Interviewer: The target is ribosome-binding factor A from an Elusimicrobiota bacterium.

Target sequence: MLSNCREIMKTSPYTRAQRIKSLLHREIAKLLYSMKDPRATNVTITEVKLSADLRDATVYYTVYDKNSLEQVKQMFESSKGYIRSKIAEKLALKHAIQLHFVFDKFLERSTNVLFILDKIKNEKDKR

Starting binder: MDDFDIVLLNFAIDVYENGSSKEMVRRYKRKIIREARKSGMPEDEDEVDHMMRHIIRKVKKMQ

Co-folded model of the target and the binder:
Amino acid sequence: MLSNCREIMKTSPYTRAQRIKSLLHREIAKLLYSMKDPRATNVTITEVKLSADLRDATVYYTVYDKNSLEQVKQMFESSKGYIRSKIAEKLALKHAIQLHFVFDKFLERSTNVLFILDKIKNEKDKR
Amino acid sequence: MDDFDIVLLNFAIDVYENGSSKEMVRRYKRKIIREARKSGMPEDEDEVDHMMRHIIRKVKKMQ
């Protein structure tokens, strides 16, 4: 009995963390849509970073319309308790994961840089 | 392309050509924070770390 529990825990520690990350990403996105809050309409979750103890998650997001960024920040501040509670309910956790919403302000810049690098690489391949 | 973007591009090229080491990442992180400060952007280290990890992951997929 105990060896089976131990074996299950041994085979999936990082797989469990990856599953929780994926669940958080999907469920937070679904919840934002279901809230019917116009401030959440243009939000995309870009990455979820989970702490090693699984108690804290940093949720990186971007907005399609940068003019709405301050409204989106207000929405997260006013709704983070509600979001945390709903996610804890959905994941059936005894302790809710603390959520930290962070605007991914460098995403566009890093994307542009990667595009340039890819063009340089592809031009070398054509030669 | 401003000085911040140039530092990012040099970082990406360096990762592509030489891989990433802890020392190289540390050197570029200091440069990136300095350039963000000069441009009036917030210099949150966690956000810079996130951006640098993103670049490393994407560059490795190009290889």

Designer: All structures and outcomes here are computed, and none has been checked by experiment.

Interviewer: What do Met51→Ala and His54→Tyr do in the binder's third helix?

Designer: Predicted binding is about the same, so the start remains the incumbent. Ala51 still touches target Phe106, and Tyr54 fills out histidine's faint contacts with target Leu107, Ser110 and Leu114, adding a hydrogen bond to Thr111. Two salt bridges disappear elsewhere, perhaps offsetting that.

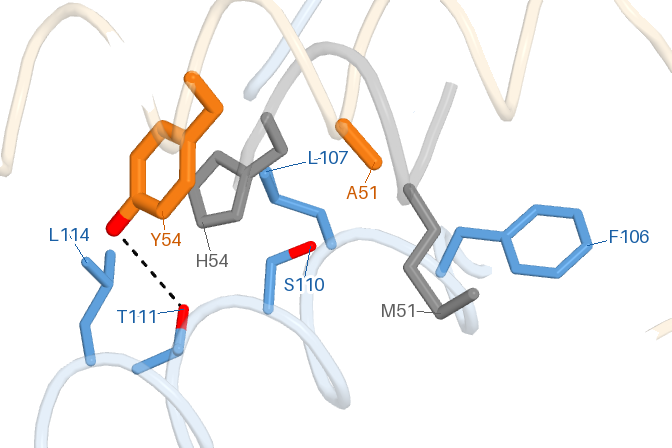
Met51→Ala and His54→Tyr near target Phe106, Leu107 and Thr111, with old side chains gray, new ones orange and target residues blue. Dashes in these pictures mark polar contacts in a single prediction; the text counts only contacts that most of the models share.

Interviewer: And Asp2→Arg in the opening loop, with Ile13→Phe in the first helix?

Designer: That variant is predicted to bind worse. Phe13 gains packing on target Leu117, but Arg2 replaces a salt bridge to target Arg109 with two neighboring positive charges, a likely cost.

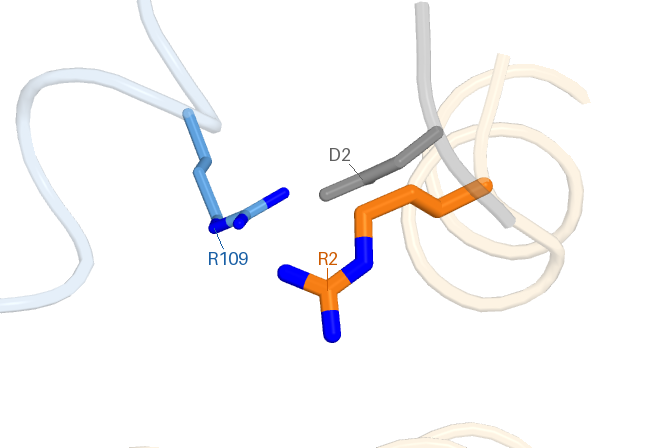
Asp2→Arg beside target Arg109.

Interviewer: What about Asp5→Glu in the first helix and Val48→Ile in the third?

Designer: The prediction hardly moves, and the incumbent stays. Glu5 keeps the salt bridge to target Arg109 but loses the packing against it, while the larger Ile48 reaches target Phe106 more fully.

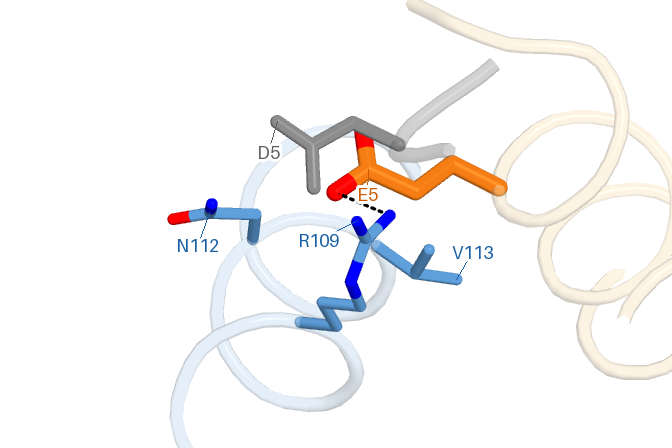
Asp5→Glu near target Arg109, Asn112 and Val113.

Interviewer: Leu8→Tyr with Ala12→Val, both in the first helix?

Designer: It is predicted to bind far worse, with no reliable placement on the target. Leu8 normally lies against target Arg109 and Val113, and Ala12 grazes Val113 and Leu117. Enlarging both may crowd the meeting helices.

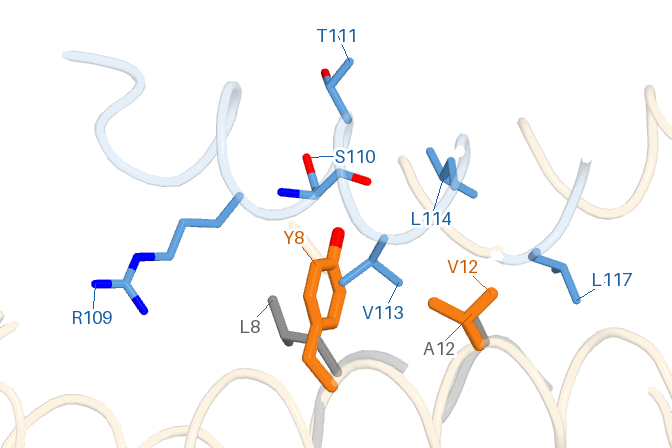
Leu8→Tyr and Ala12→Val overlaid on the earlier pose, near target Arg109, Val113 and Leu117.

Interviewer: How about Arg37→Lys in the second helix and Arg53→Asp in the third?

Designer: Predicted binding is essentially unchanged, so neither is kept. Position 37 makes no lasting target contact either way. Asp53 turns a like-charge encounter with target Lys49 into a salt bridge, though binder Tyr16 loses its packing on target Leu117.

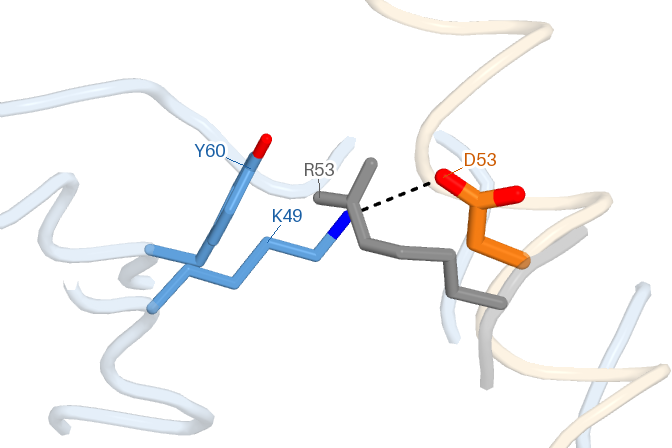
Arg53→Asp near target Lys49 and Tyr60.

Interviewer: What does Glu43→Ala do, in the loop before the third helix?

Designer: This variant is predicted to bind better and becomes the incumbent. The glutamate has no stable partner on the target, whereas alanine settles against target Phe106, as does binder Met41. Removing a charge probably lets the loop close around that ring.

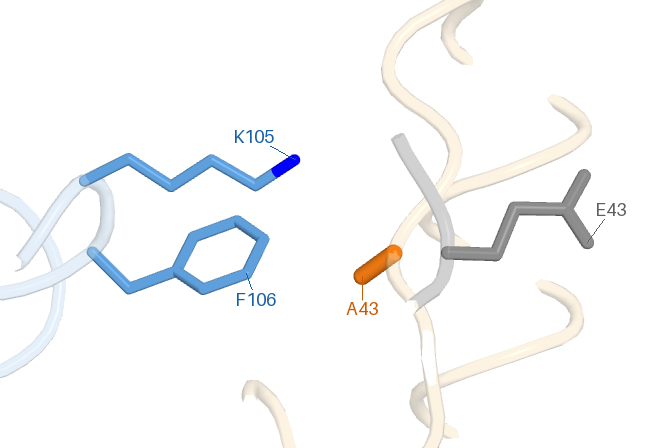
Glu43→Ala beside target Lys105 and Phe106.

Interviewer: And the binder's Glu47→Phe, early in the third helix?

Designer: Worse binding is predicted. The ring adds contact with target Tyr60 but gives up the salt bridge to target Lys105. The binder's loop also loses Pro42's backbone hydrogen bond to Lys105 and Ala43's contact with target Phe106.

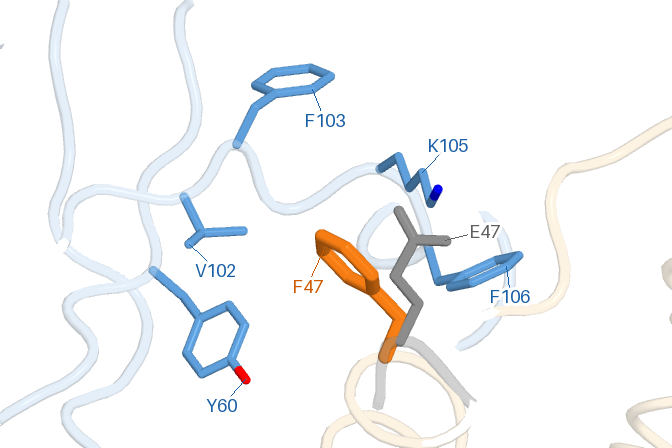
Glu47→Phe near target Tyr60, Lys105 and Phe106.

Interviewer: Suppose it is Glu47→Leu, with Phe4→Trp in the first helix?

Designer: That too is predicted to bind worse. Trp4 keeps phenylalanine's partners, target Phe106 and Arg109. Leu47 touches target Tyr60, Asp104 and Phe106, but the salt bridge and the same loop contacts vanish, and added packing apparently cannot compensate.

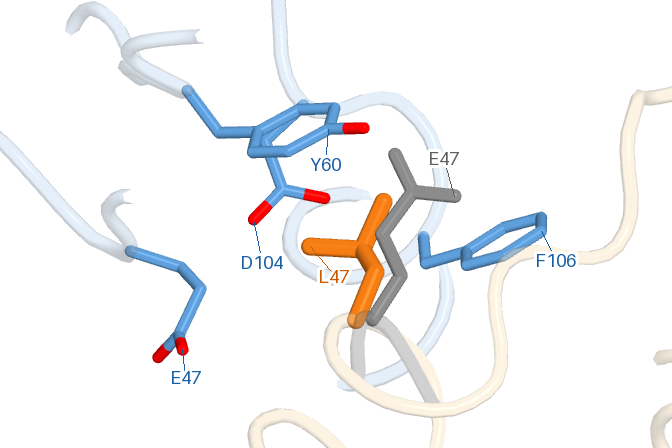
Glu47→Leu near target Tyr60, Asp104 and Phe106, with the old binder overlaid on the new pose.

Interviewer: What about Met41→Ile in that loop, with Val59→Ala in the third helix?

Designer: The pair is predicted to bind better and joins Ala43 in the incumbent. Ile41 rests on target Phe106 as methionine does, while Ala59 retreats from target Leu117 to a light touch. The contacts don't explain the gain, and neither mutation can claim it alone.

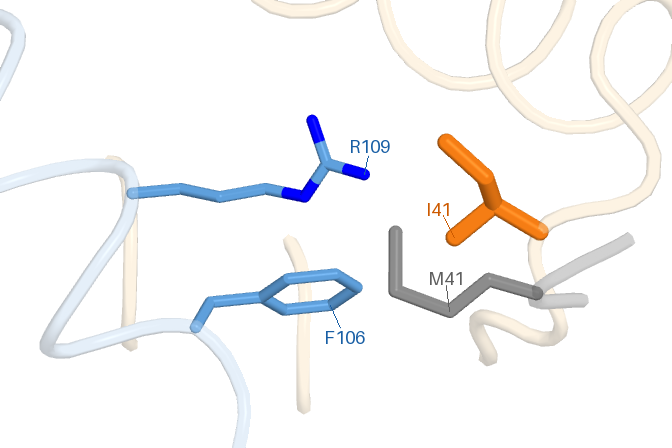
Met41→Ile near target Phe106 and Arg109.

Interviewer: What does Met51→Ala do by itself?

Designer: The model predicts worse binding. Alanine still contacts target Phe106, but presumably covers less of the ring than the long, flexible methionine.

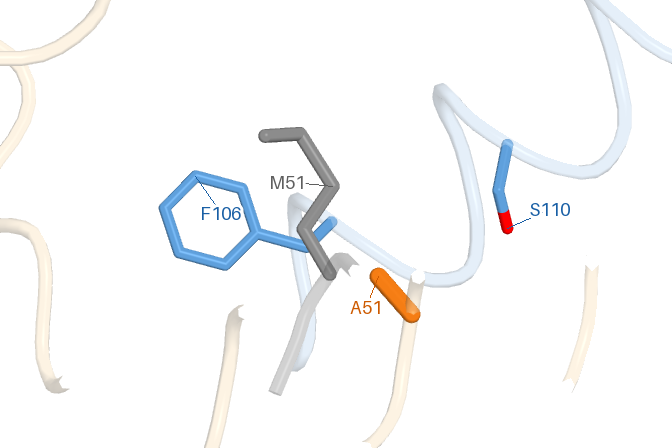
Met51→Ala near target Phe106 and Ser110.

Interviewer: And Phe4→Glu with Ile13→Val?

Designer: Predicted binding is far worse, and no dependable pose emerges. Ile13 only brushes target Leu117 and Ile120, so the likelier cause is trading Phe4, which lies on target Phe106 and Arg109, for a charged group.

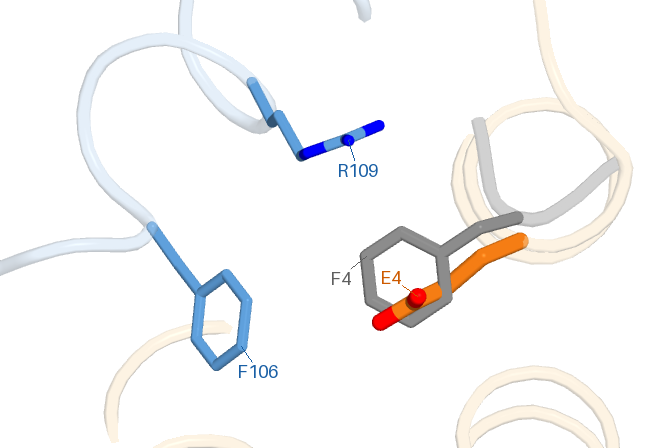
Phe4→Glu overlaid on the earlier pose, beside target Phe106 and Arg109.

Interviewer: How does Phe4→Trp fare with Glu17→Gly, also in the first helix?

Designer: It is predicted to bind worse. Tryptophan again keeps both partners, while glycine removes a salt bridge to target Lys124 and tends to loosen helices. Either mutation could contribute.

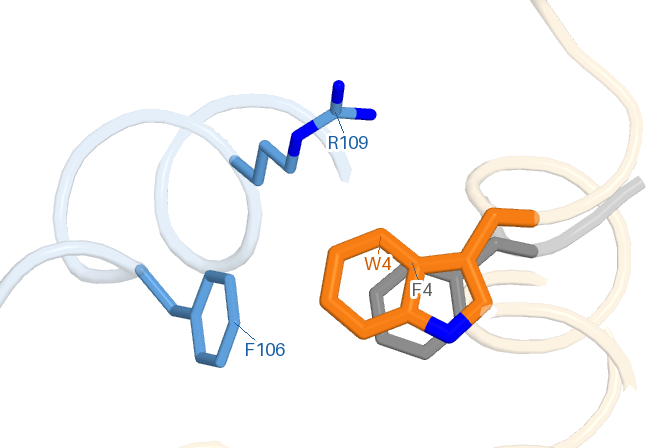
Phe4→Trp beside target Phe106 and Arg109.

Interviewer: Leu8→His, with Asp46→Gly in the third helix?

Designer: The prediction is for worse binding. His8 still meets target Val113, though a polar ring may suit that greasy neighbor less. Gly46 forfeits the aspartate's salt bridge to target Lys49.

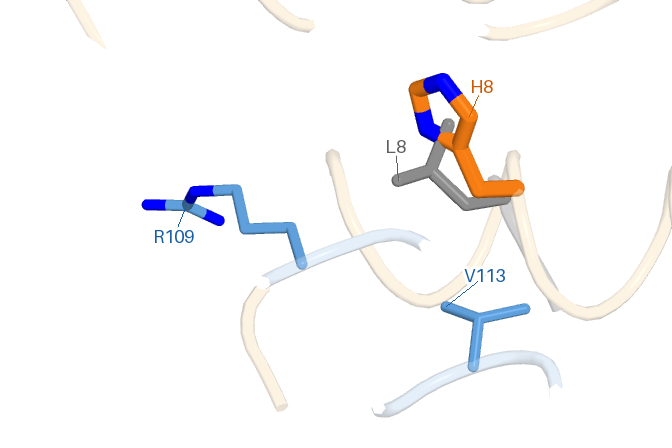
Leu8→His near target Arg109 and Val113.

Interviewer: What about Phe4→Ile alone?

Designer: This variant is expected to bind worse. Isoleucine keeps contact with target Arg109 but loses Phe106, suggesting that the position needs phenylalanine's reach and flat ring as well as its hydrophobicity.

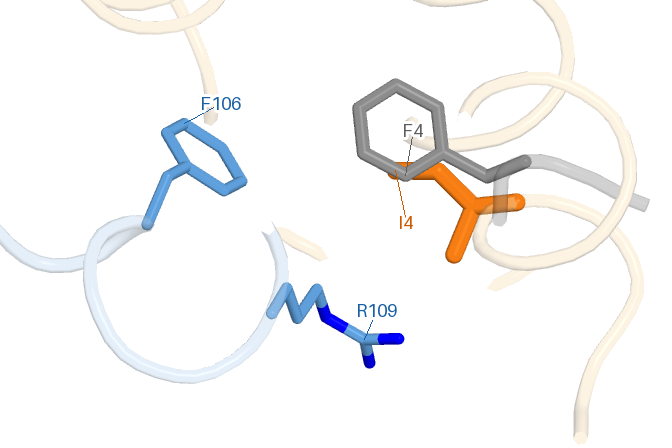
Phe4→Ile near target Phe106 and Arg109.

Interviewer: And Ala12→Ile?

Designer: It is predicted to bind far worse. Isoleucine presses on target Val113 and Leu114, while binder Met1 and Leu9 lose target Ile116 and binder Tyr16 loses target Leu117. The bulk seems to wedge the helices apart, which would also fit the earlier Val12 variant.

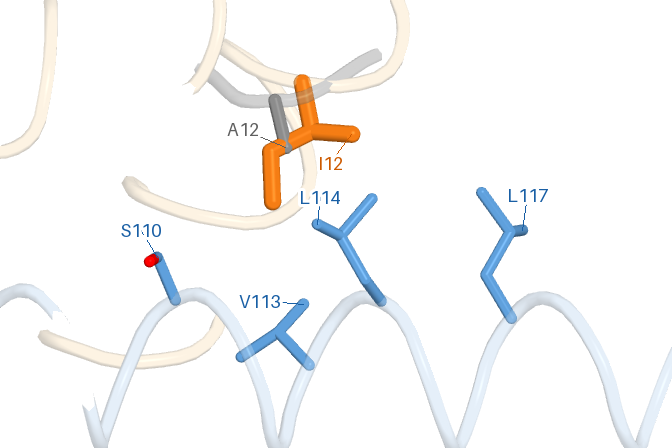
Ala12→Ile among target Ser110, Val113, Leu114 and Leu117.

Interviewer: What do Arg53→Glu and His54→Arg do together?

Designer: They are predicted to bind better, and both enter the incumbent. Position 53 switches its salt bridge from target Glu47 to target Lys49. Arg54 keeps histidine's packing on target Leu107, adding a salt bridge to Asp104 and a hydrogen bond to Ser110. Both charges find partners, but their contributions aren't separated.

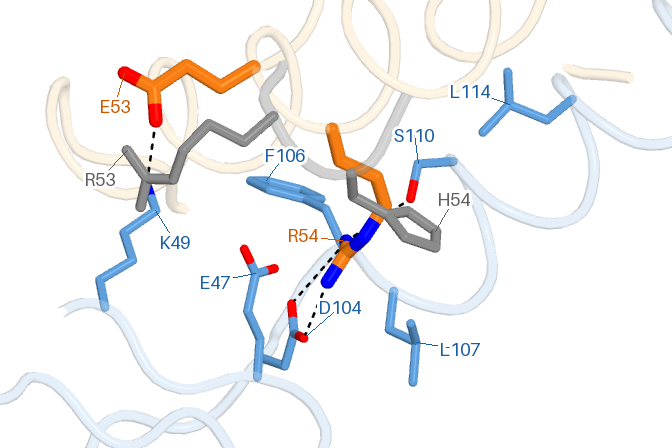
Arg53→Glu and His54→Arg near target Lys49, Asp104, Leu107 and Ser110.

Interviewer: Lys58→Asn, further along that helix?

Designer: There is no real change in predicted binding, and Lys58 stays. Both side chains lie against target Leu114, so the charge seems dispensable.

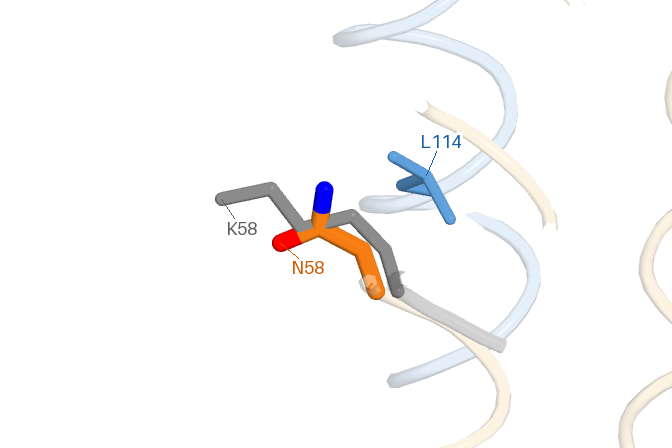
Lys58→Asn beside target Leu114.

Interviewer: What about Glu17→Ser with Arg54→Leu?

Designer: Worse binding is the prediction. Ser17 loses the salt bridge to target Lys124. Leu54 cannot make arginine's bonds to target Asp104 and Ser110, and only grazes Leu107. Both losses may matter.

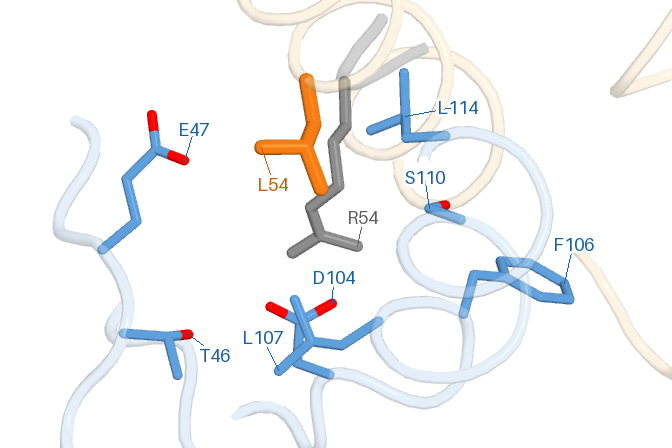
Arg54→Leu near target Asp104, Leu107 and Ser110.

Interviewer: And the binder's Glu47→Ala with Ala59→Met?

Designer: That variant is predicted to bind worse. Ala47 keeps its packing but cannot form the salt bridge to target Lys105. Met59 contacts target Leu114 and Leu117 more fully, yet binder Leu9, Tyr16 and Ala43 each lose a contact, hinting at a shifted fit.

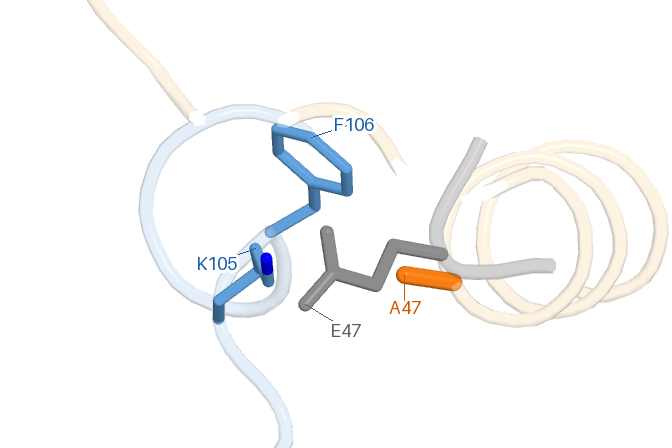
Glu47→Ala beside target Lys105 and Phe106.

Interviewer: Which design comes out best overall?

Designer: The one carrying Met41→Ile, Glu43→Ala, Arg53→Glu, His54→Arg and Val59→Ala. It is predicted to bind far better than the start, with a confidently modelled interface.

Final binder: MDDFDIVLLNFAIDVYENGSSKEMVRRYKRKIIREARKSGIPADEDEVDHMMERIIRKAKKMQ

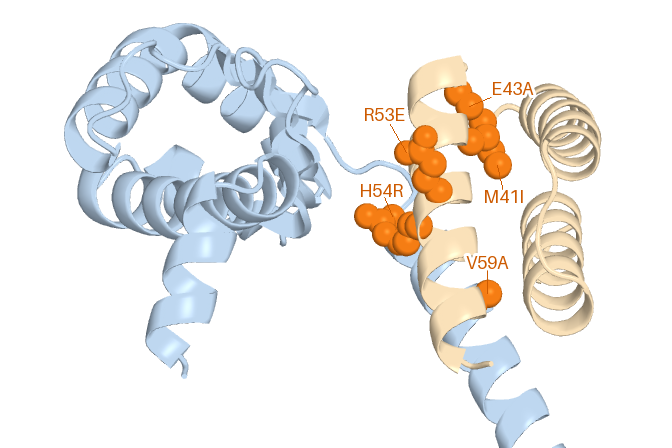
The final complex, with the target pale blue, the binder pale orange and side chains changed from the start as orange spheres.

Interviewer: What does this target want from a binder?

Designer: The predictions favor a hydrophobic pocket around target Phe106, built from binder Phe4, Ile41, Ala43 and Met51. Along the target's helix, binder Leu8, Leu9, Tyr16 and Met62 cover the stretch from Val113 to Lys121. Position 12 should stay small, and the best design also has alanine at 59.

Around that core, they favor matched charges: binder Asp2 and Asp5 with target Arg109, binder Glu17 with target Lys124, binder Glu47 with target Lys105, binder Glu53 with target Lys49, and binder Arg54 with target Asp104. Much of that evidence comes from paired mutations, so individual bridges are less certain.

They argue against bulk at binder position 12, giving up the ring at 4, shortening Met51, replacing the acid at 47 with a nonpolar side chain, and putting a positive charge beside target Arg109.